# Side-chain changes at the interface of a minibinder and RdgC

The target is the recombination-associated protein RdgC: MQTPFSVKNLIVFRMSRDVDFSKLEEQAVHFKFTPCGSQDMAKSGWISPMGDEFESLTHQTSGIILLCVKSEKKNIPSSFIKEKLDEKVTKLETEQQRKLKRTEVASLKDEILQTLLPVTLPKTTRTFIWVDTQAGLIIVDAASARRAEDVTALLRKTIGSLPVVPLTMENPIELTVTEWVRSGNLPAGLALGTDATLKAILEEGGTVTARNQDLICDEIANHIEAGKVVVKVALDWQGRISFVLKDDFTIGRVRFSETLKEQNDDIDREDFSQRFDADFVLYTGELMSVINTLITGLGGEAERKVDDTVQQ

The starting design is a minibinder of 71 residues: MKISSKKARKIILNAELFSLKSIEKQLKRRIRFMKKNPDNDEEQKEYYRDLKKRLKETEAEIKEVEKELKQ

Predicted starting complex, target first:
């Protein structure tokens, strides 16, 4: 199976110092993906970013290193477990004419799981992660912080030490984004989309979601005046990339323009590796431009050292 | 500038509280990440301790501003 390079989400981490990735390929072999066995609930490990036909666990071009995590997880509905547990508990309590202790109920639950795990099909997830060594950033294509954290934890385990933190701005993002929406004045190259979420930050909070709506309007302005802040906003970068920015610098619903997607169409279809590499370089380059534009427009990245003063 | 000094003070305090709560949220997110993902790097460990100190300071400032808002 061949897997094209694609990106839908960005969760970005800052490396606090240089990390040695020179042995990453051989280190990754020790954490290569293996499927769940009969009694395994979950498994995660490295696979080739280009798909199952390829042996290499990393793809490296122009100081950017790409990896892919494959995960299997067996999802057993808690309601199904509870139903089976209640049946066993009721039967034993009737037979023994006593109430089972909590420890006895827990043991029955473990027995139920031991029976179900071998016959439960796992769900499979694949997640790209890449390291931009020049920028000192790690980017995870994950929709949730939990998934991104699990992926970075695997990388830390693989190389021994990975001193990273979530990318953080000097000023609260929701303050800056609220001003963009209030004023209609955005950094060069950025434009408002038509979706936003506003949340009251003080007292009896409410949440308002706007969809397919011009955000420069009286209704949105009234919400801002009432003490709501924009915690999520759709943006467009230069007509080339649309996305959604959240107040924690997570980026979702990434869409590349048709012009960008077609840019490498002249590459021979039979040369999957060449097309993959060209798209990887193109898309990560464009995404880095978006990230840099956002960092600058949001007032810059937070300094590492803690200051006794509040940042304002 | 047609507002009373008490109303102006309340506006200033509410703006300060809003900023402090946003900072608190960001500190908590970084701390939760580092707690789940401990690293053996000594500078990373120092940063984690500094973030926890800064969170306590920010929470104390929030309480001070909230007290002033209630008079």
């Amino acid at each position: 199976m061949q897997t094209p390079f694609s990106v839908k989400n960005l969760i970005v981490f800052r490396m606090s110092r240089d990390v040695d990735f020179s042995k990453l390929e051989e280190q990754a072999v020790h954490f290569k993906f293996t499927p769940c066995g009969s009694q395994d609930m979950a498994k995660s490990g490295w696979i080739s970013p280009m798909g199952d036909e390829f042996e290499s666990l990393t793809h490296q071009t122009s100081g950017i290193i790409l990896l892919c995590v494959k995960s299997e997880k067996k999802n057993i509905p808690s309601s199904f477990i509870k139903e089976k547990l209640d049946e066993k508990v009721t039967k034993l309590e009737t037979e023994q004419q006593r109430k089972l202790k909590r420890t006895e109920v827990a043991s029955l639950k473990d027995e139920i799981l031991q029976t179900l795990l071998p016959v439960t099909l796992p769900k499979t997830t694949r997640t790209f992660i890449w390291v931009d060594t020049q920028a000192g950033l790690i980017i995870v294509d994950a929709a949730s912080a939990r998934r991104a954290e699990d992926v970075t934890a695997l990388l830390r385990k693989t190389i021994g030490s990975l001193p990273v933190v979530p990318l953080t701005m000097e000023n609260p993002i929701e303050l800056t984004v609220t001003e963009w929406v209030r004023s209609g004045n955005l950094p060069a190259g950025l434009a408002l989309g038509t979706d936003a979420t506003l949340k009251a930050i003080l007292e009896e909070g409410g949440t308002v979601t706007a969809r397919n709506q011009d955000l420069i309007c009286d209704e949105i302005a009234n919400h801002i005046e009432a003490g709501k802040v924009v915690v999520k906003v759709a943006l467009d970068w230069q007509g080339r990339i649309s996305f959604v920015l959240k107040d924690d610098f997570t980026i979702g619903r990434v869409r590349f323009s048709e012009t960008l997607k077609e840019q490498n169409d002249d590459i021979d279809r039979e040369d999957f590796s060449q097309r993959f590499d060209a798209d990887f370089v193109l898309y990560t380059g464009e995404l880095m431009s978006v990230i840099n534009t956002l960092i600058t427009g949001l007032g810059g990245e937070a300094e590492r050292k803690v200051d006794d003063t509040v940042q304002q | 500038m047609k507002i009373s000094s008490k109303k102006a003070r309340k506006i200033i305090l509410n703006a300060e509280l809003f900023s402090l709560k946003s900072i608190e949220k960001q500190l908590k997110r970084r701390i939760r990440f580092m707690k789940k993902n401990p690293d053996n790097d000594e500078e990373q460990k120092e940063y984690y301790r500094d973030l926890k100190k800064r969170l306590k300071e920010t929470e104390a400032e929030i309480k001070e501003v909230e007290k002033e808002l209630k008079q």

The binder's first helix runs from a hydrophobic patch on the target (Leu175, Ile201, Leu202 and Val229) to a strand bearing Val164, Val165 and Pro166. The following loop lies by the target's Arg17, Arg156 and Ser161, and the second helix returns alongside the strand. All structures and all shifts in binding described here are computed, and none has been checked by experiment.

Each mutant is compared with the parent sequence, the best design at that point. Changes always refer to binder residues.

## The middle of the two helices

The first mutant combines Arg30Lys and Leu51Arg, and is predicted to be helpful. Arg30 rests against the target's Thr168, whereas the shorter lysine also hydrogen-bonds to it and packs against Val165. Position 51 has no lasting contact before or after, and the binder's Gln26 loses a hydrogen bond to the target backbone at Asp247. The closer fit at position 30 is a plausible cause, though the changes are not separated. Both pass into the parent sequence.

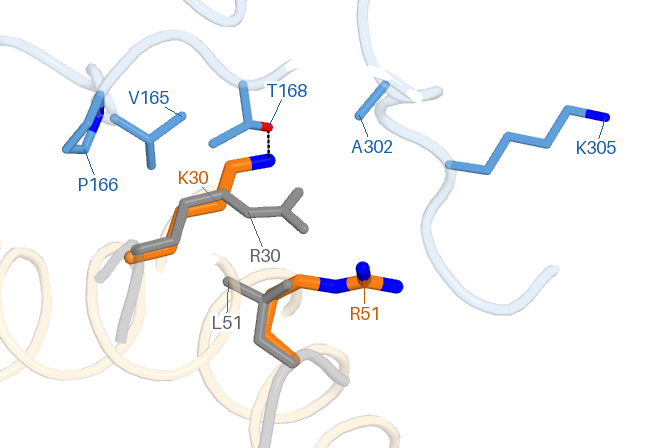
Arg30Lys and Leu51Arg near the target's Val165, Thr168 and Lys305, with old side chains gray, new ones orange and target residues blue. Throughout, dashed lines are the polar contacts of just the one model drawn; the discussion ignores those that don't recur across predictions.

## The first helix and the hydrophobic patch

Ser19Val with Arg51His is predicted to be harmless. Serine and valine alike only graze the target's Pro172 and Leu175, so the added hydrophobic surface probably finds little to cover. Histidine at position 51 stays clear of the target, as arginine does. The parent sequence is retained.

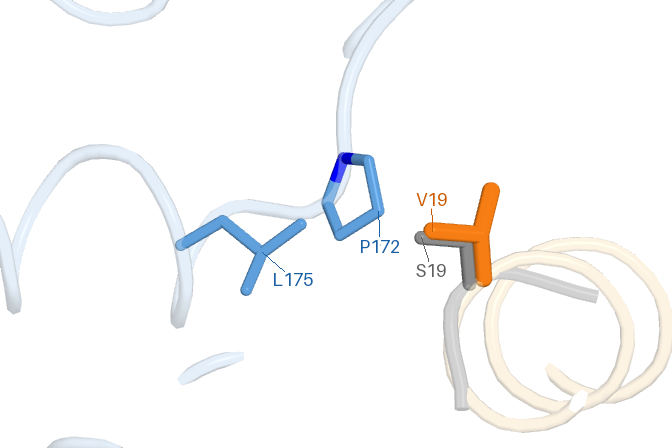
Ser19Val beside the target's Pro172 and Leu175.

Pairing Phe18Leu with Gln26Met leaves predicted binding about where it was, and neither is kept. Phe18 lies against the target's Glu174, Leu175, Ile201 and Val229; leucine preserves the hydrophobic contacts and trades Glu174 for Leu202. Position 26 shifts from the target's Thr168 to Asn171 and Pro172. The patch apparently does not require an aromatic ring.

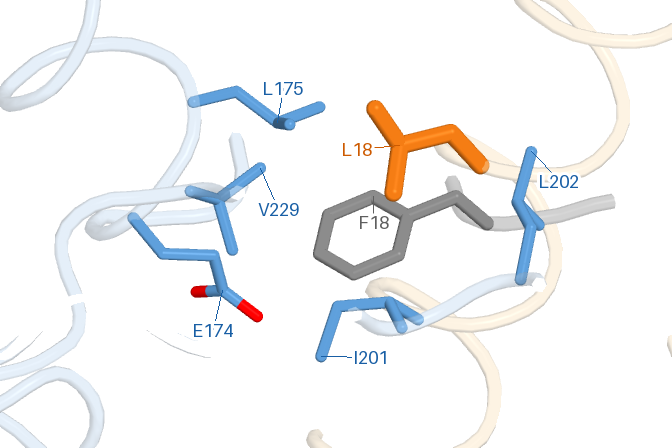
Phe18Leu among the target's Leu175, Ile201, Leu202 and Val229.

A mutant carrying Asn14Ile, Phe18Met and Arg32His is also modelled as harmless. Met18 gives up the phenylalanine's contacts and touches only the target's Leu202, while position 14 remains marginal and position 32 remains off the interface. New packing by the binder's Leu17 and Lys21 on the same patch may compensate. The parent sequence stands.

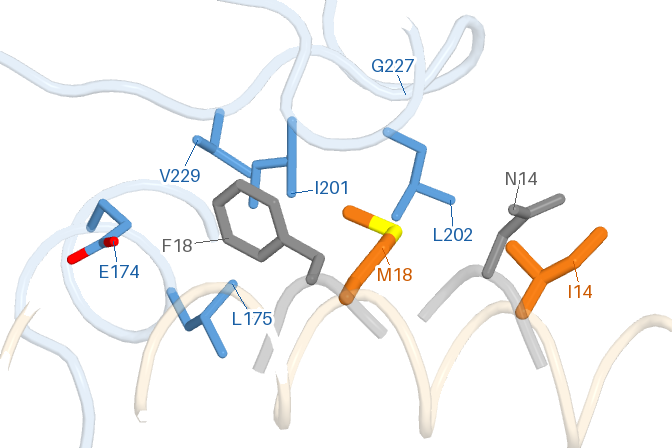
Phe18Met and Asn14Ile near the target's Leu175, Ile201 and Leu202.

Ser19Asp and Pro38Leu together are predicted to be very harmful, and are discarded. Asp19 only brushes the target's Leu175, and Leu38 loses the proline's faint contact with Arg156. The binder's Arg29 and Asp41 also stop packing on the target's Pro166 and Pro163, respectively. These modest differences explain little. A carboxylate beside a hydrophobic surface may be costly, or the loop may need proline to hold its shape.

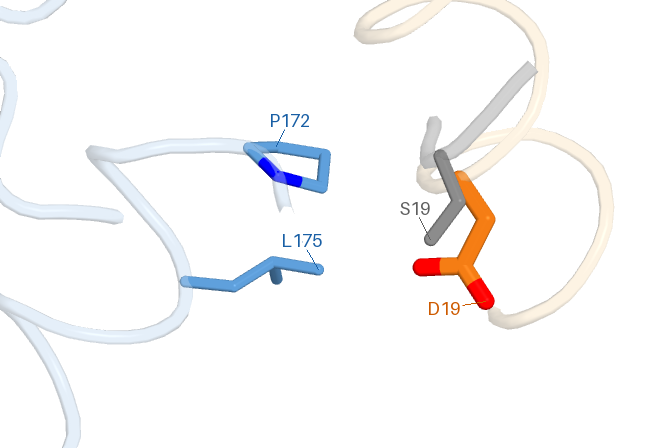
Ser19Asp next to the target's Pro172 and Leu175.

## The target strand and its surroundings

For Phe18Lys with Phe33Tyr, the prediction is a harmless exchange that leaves the parent sequence in place. Lys18 lays its aliphatic stem on the target's Ile201 and Leu202 and hydrogen-bonds to the backbone of Gly227. Phe33 occupies a pocket formed by the target's Phe13, Glu149, Val164, Val165 and Pro166. Tyrosine keeps all this packing and adds hydrogen bonds to Thr152 and Arg156, so the pocket seems to have room for a hydroxyl.

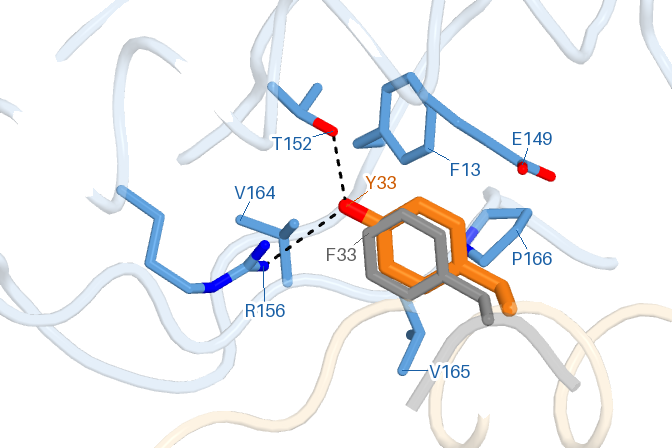
Phe33Tyr among the target's Phe13, Thr152, Arg156 and Val165.

The combination of Met34Lys, Gln44Met and Tyr47Phe is computed to be strongly harmful. Met34 covers the target's Val165, but lysine does not, and the binder's Lys30 leaves that valine too. Met44 still packs on the target's Pro163 but lacks glutamine's hydrogen bond to the Val164 backbone. Phe47 stays on Val165 and Arg304 while losing Val306. Uncovering Val165 may contribute, although no single change can be blamed. None is carried forward.

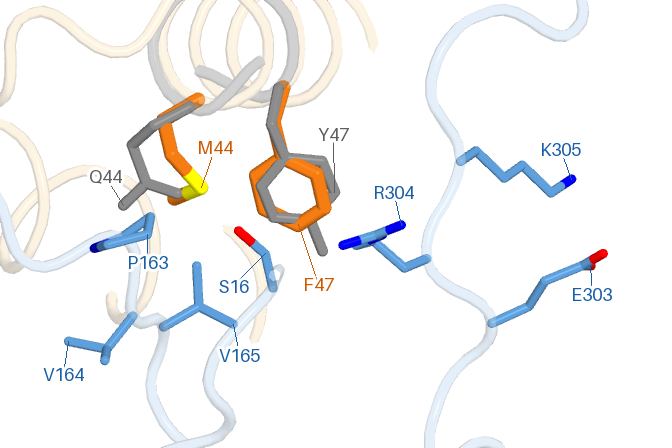
Gln44Met and Tyr47Phe by the target's Pro163, Val164, Val165 and Arg304.

Lys30Ser, Arg32Asp and Asn37Phe are jointly predicted to be harmless, and are not adopted. Ser30 keeps the hydrogen bond to the target's Thr168 but loses lysine's packing. The charge reversal at position 32 involves no steady contact. Phe37 settles against the target's Glu149 and Ala153, which asparagine hardly reaches, perhaps offsetting the smaller side chain at position 30.

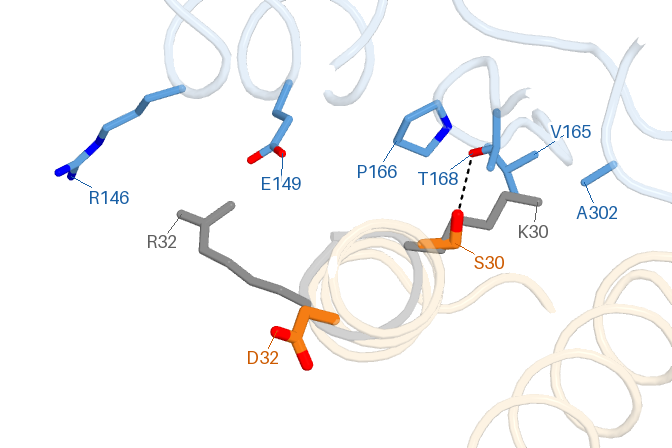
Lys30Ser and Arg32Asp near the target's Arg146, Val165 and Thr168.

Arg29Tyr with Phe33His makes a mutant predicted to be harmful. Tyr29 still packs on the target's Pro166 but loses arginine's hydrogen bond to the Asp248 backbone. His33 hydrogen-bonds to the target's Glu149 and the Val164 backbone, yet no longer packs on Val165. A smaller, more polar ring may suit this largely hydrophobic pocket less well, though the loss at position 29 could also matter. The parent sequence is unchanged.

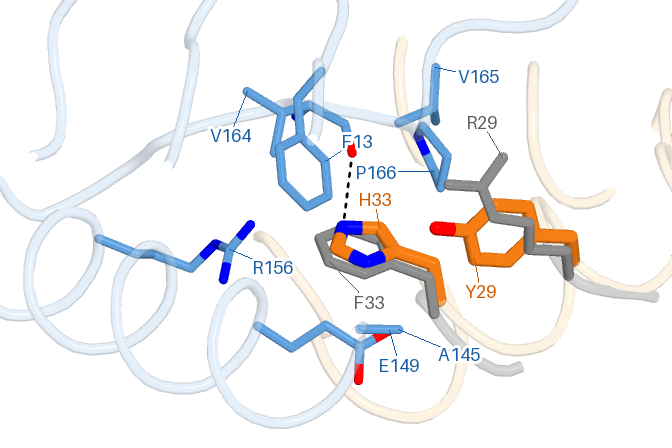
Phe33His and Arg29Tyr with the target's Phe13, Glu149, Val165 and Pro166.

Lys25Tyr and Phe33Leu in combination are predicted to be severely harmful, and are dropped. The mutant cannot be placed reliably on the target, so its contacts are unknown. In the parent sequence, Lys25 forms a salt bridge with the target's Asp247, which tyrosine cannot reproduce. Leucine may also fill the pocket at position 33 less completely than a flat ring does.

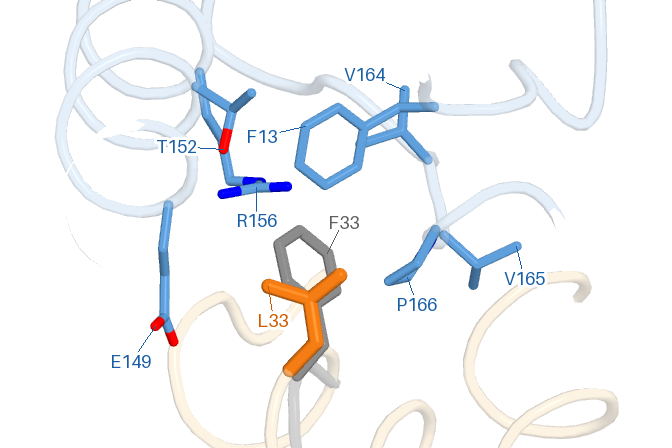
Phe33Leu, laid onto the parent sequence's pose, near the target's Phe13, Val164 and Pro166.

## The loop and the flanking helices

The calculations rate Asp39Glu with Asp50Asn as harmless. Like aspartate, Glu39 forms a salt bridge with the target's Arg156 and hydrogen-bonds to Ser161 and the Leu162 backbone, which suggests that the carboxylate matters more than its reach. Asp50 scarcely meets the target's Lys305, while Asn50 packs on Val306. Neither change is retained.

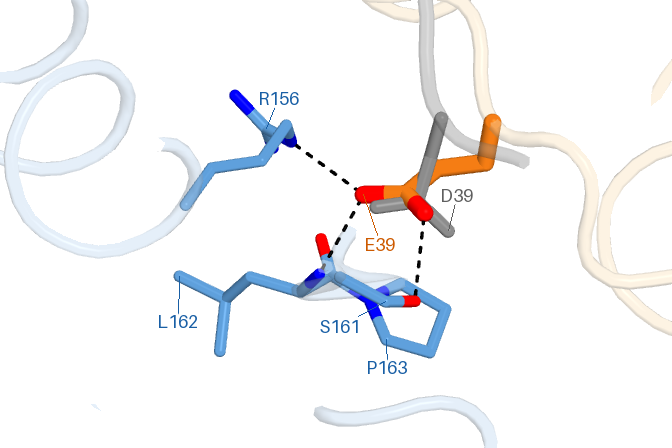
Asp39Glu beside the target's Arg156, Ser161, Leu162 and Pro163.

Together, Arg29Lys, Phe33Arg and Asp41Glu are expected to be highly harmful, and are rejected. Again no dependable binding pose emerges. Arg29 otherwise hydrogen-bonds to the target's Asp248 backbone, and Asp41 pairs with its Arg17. Those substitutions conserve charge, whereas Phe33Arg puts a charged group into a largely hydrophobic pocket, making it the likeliest cause, though not an isolated one.

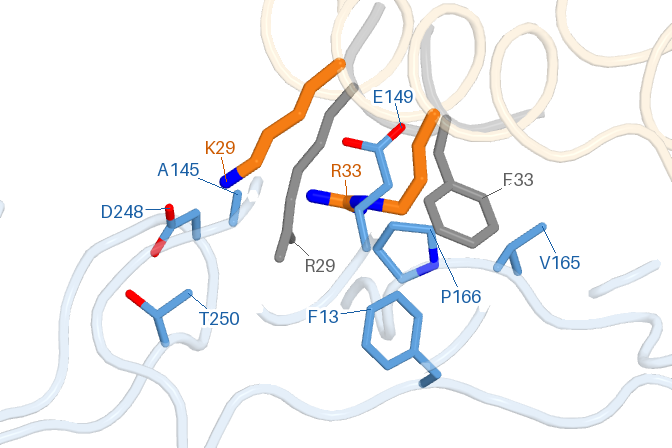
Phe33Arg and Arg29Lys, superimposed on the parent sequence's pose, near the target's Phe13, Glu149, Pro166 and Asp248.

The mutant with Lys30Gln, Lys36Arg and Asp50Arg is predicted to be helpful. Gln30 keeps lysine's contacts with the target's Val165 and Thr168, and its amide adds a hydrogen bond to the Pro166 backbone. Arg36 remains close to the like charge of the target's Arg146 but gains a salt bridge with Glu149. Arg50 pairs with the target's Glu303, which aspartate would repel. Any of these may contribute, and all three enter the parent sequence.

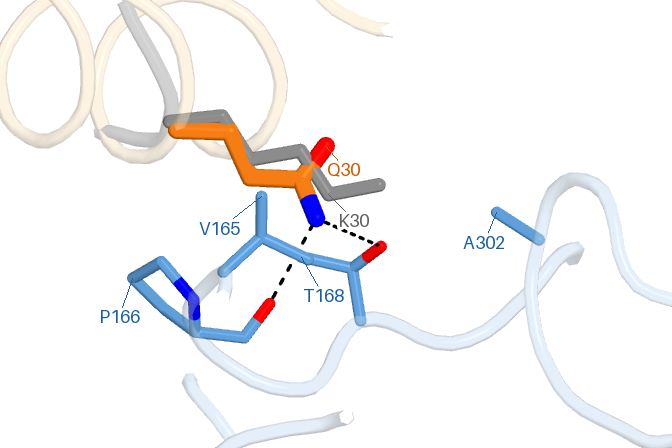
Lys30Gln against the target's Val165, Pro166 and Thr168.

Glu43Ala with Gln44Leu is harmless in the prediction, and is not taken up. Position 43 moves its packing from the target's Arg17 to Ser16. Leu44 stays on the target's Pro163 but loses the hydrogen bonds to Ser16 and the Val164 backbone. These bonds therefore appear dispensable, which points toward position 34 or 47 in the earlier mutant containing Gln44Met.

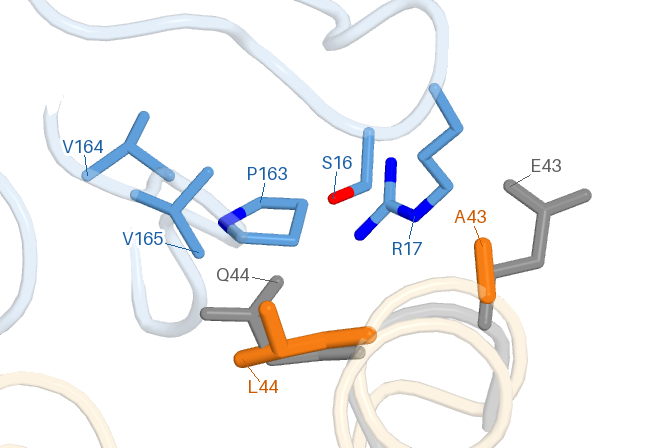
Gln44Leu and Glu43Ala near the target's Ser16, Arg17, Pro163 and Val164.

## The interface as a whole

The best design differs from the start by Arg30Gln, Lys36Arg, Asp50Arg and Leu51Arg. It is predicted to bind far better, with a confidently modelled interface in which Arg51 joins Arg50 in pairing with the target's Glu303.

Its sequence is: MKISSKKARKIILNAELFSLKSIEKQLKRQIRFMKRNPDNDEEQKEYYRRRKKRLKETEAEIKEVEKELKQ

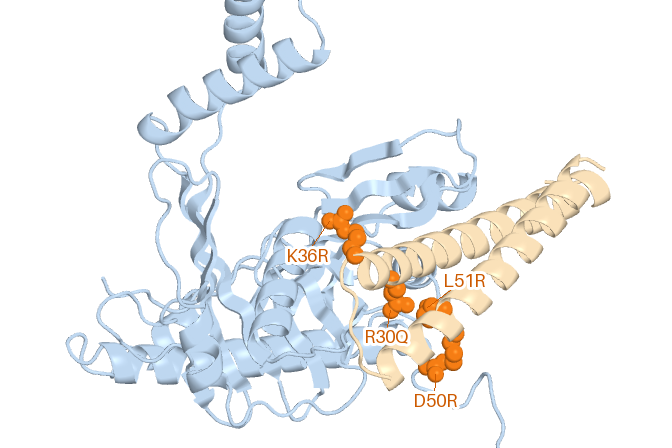
The final complex, with the target pale blue, the binder pale orange and side chains that differ from the start shown as orange spheres.

The predictions favor a binder built around the target strand from Val164 to Pro166, with phenylalanine or tyrosine at position 33 and with Met34 and Tyr47 covering Val165. At position 30 they favor a side chain that hydrogen-bonds to the target's Thr168, with glutamine also reaching the backbone. Complementary charges surround this core: binder arginines at 36, 50 and 51 face the target's Glu149 and Glu303, and carboxylates at 39 and 41 face its Arg156 and Arg17. Position 18 accepts varied side chains with nonpolar bulk, and positions 32, 43 and 44 appear permissive.

The predictions disfavor histidine, leucine or arginine at position 33, and the combinations of Asp19 with Leu38 and of Lys34 with Met44 and Phe47. Because every mutant carries several changes, these preferences for individual positions remain inferences.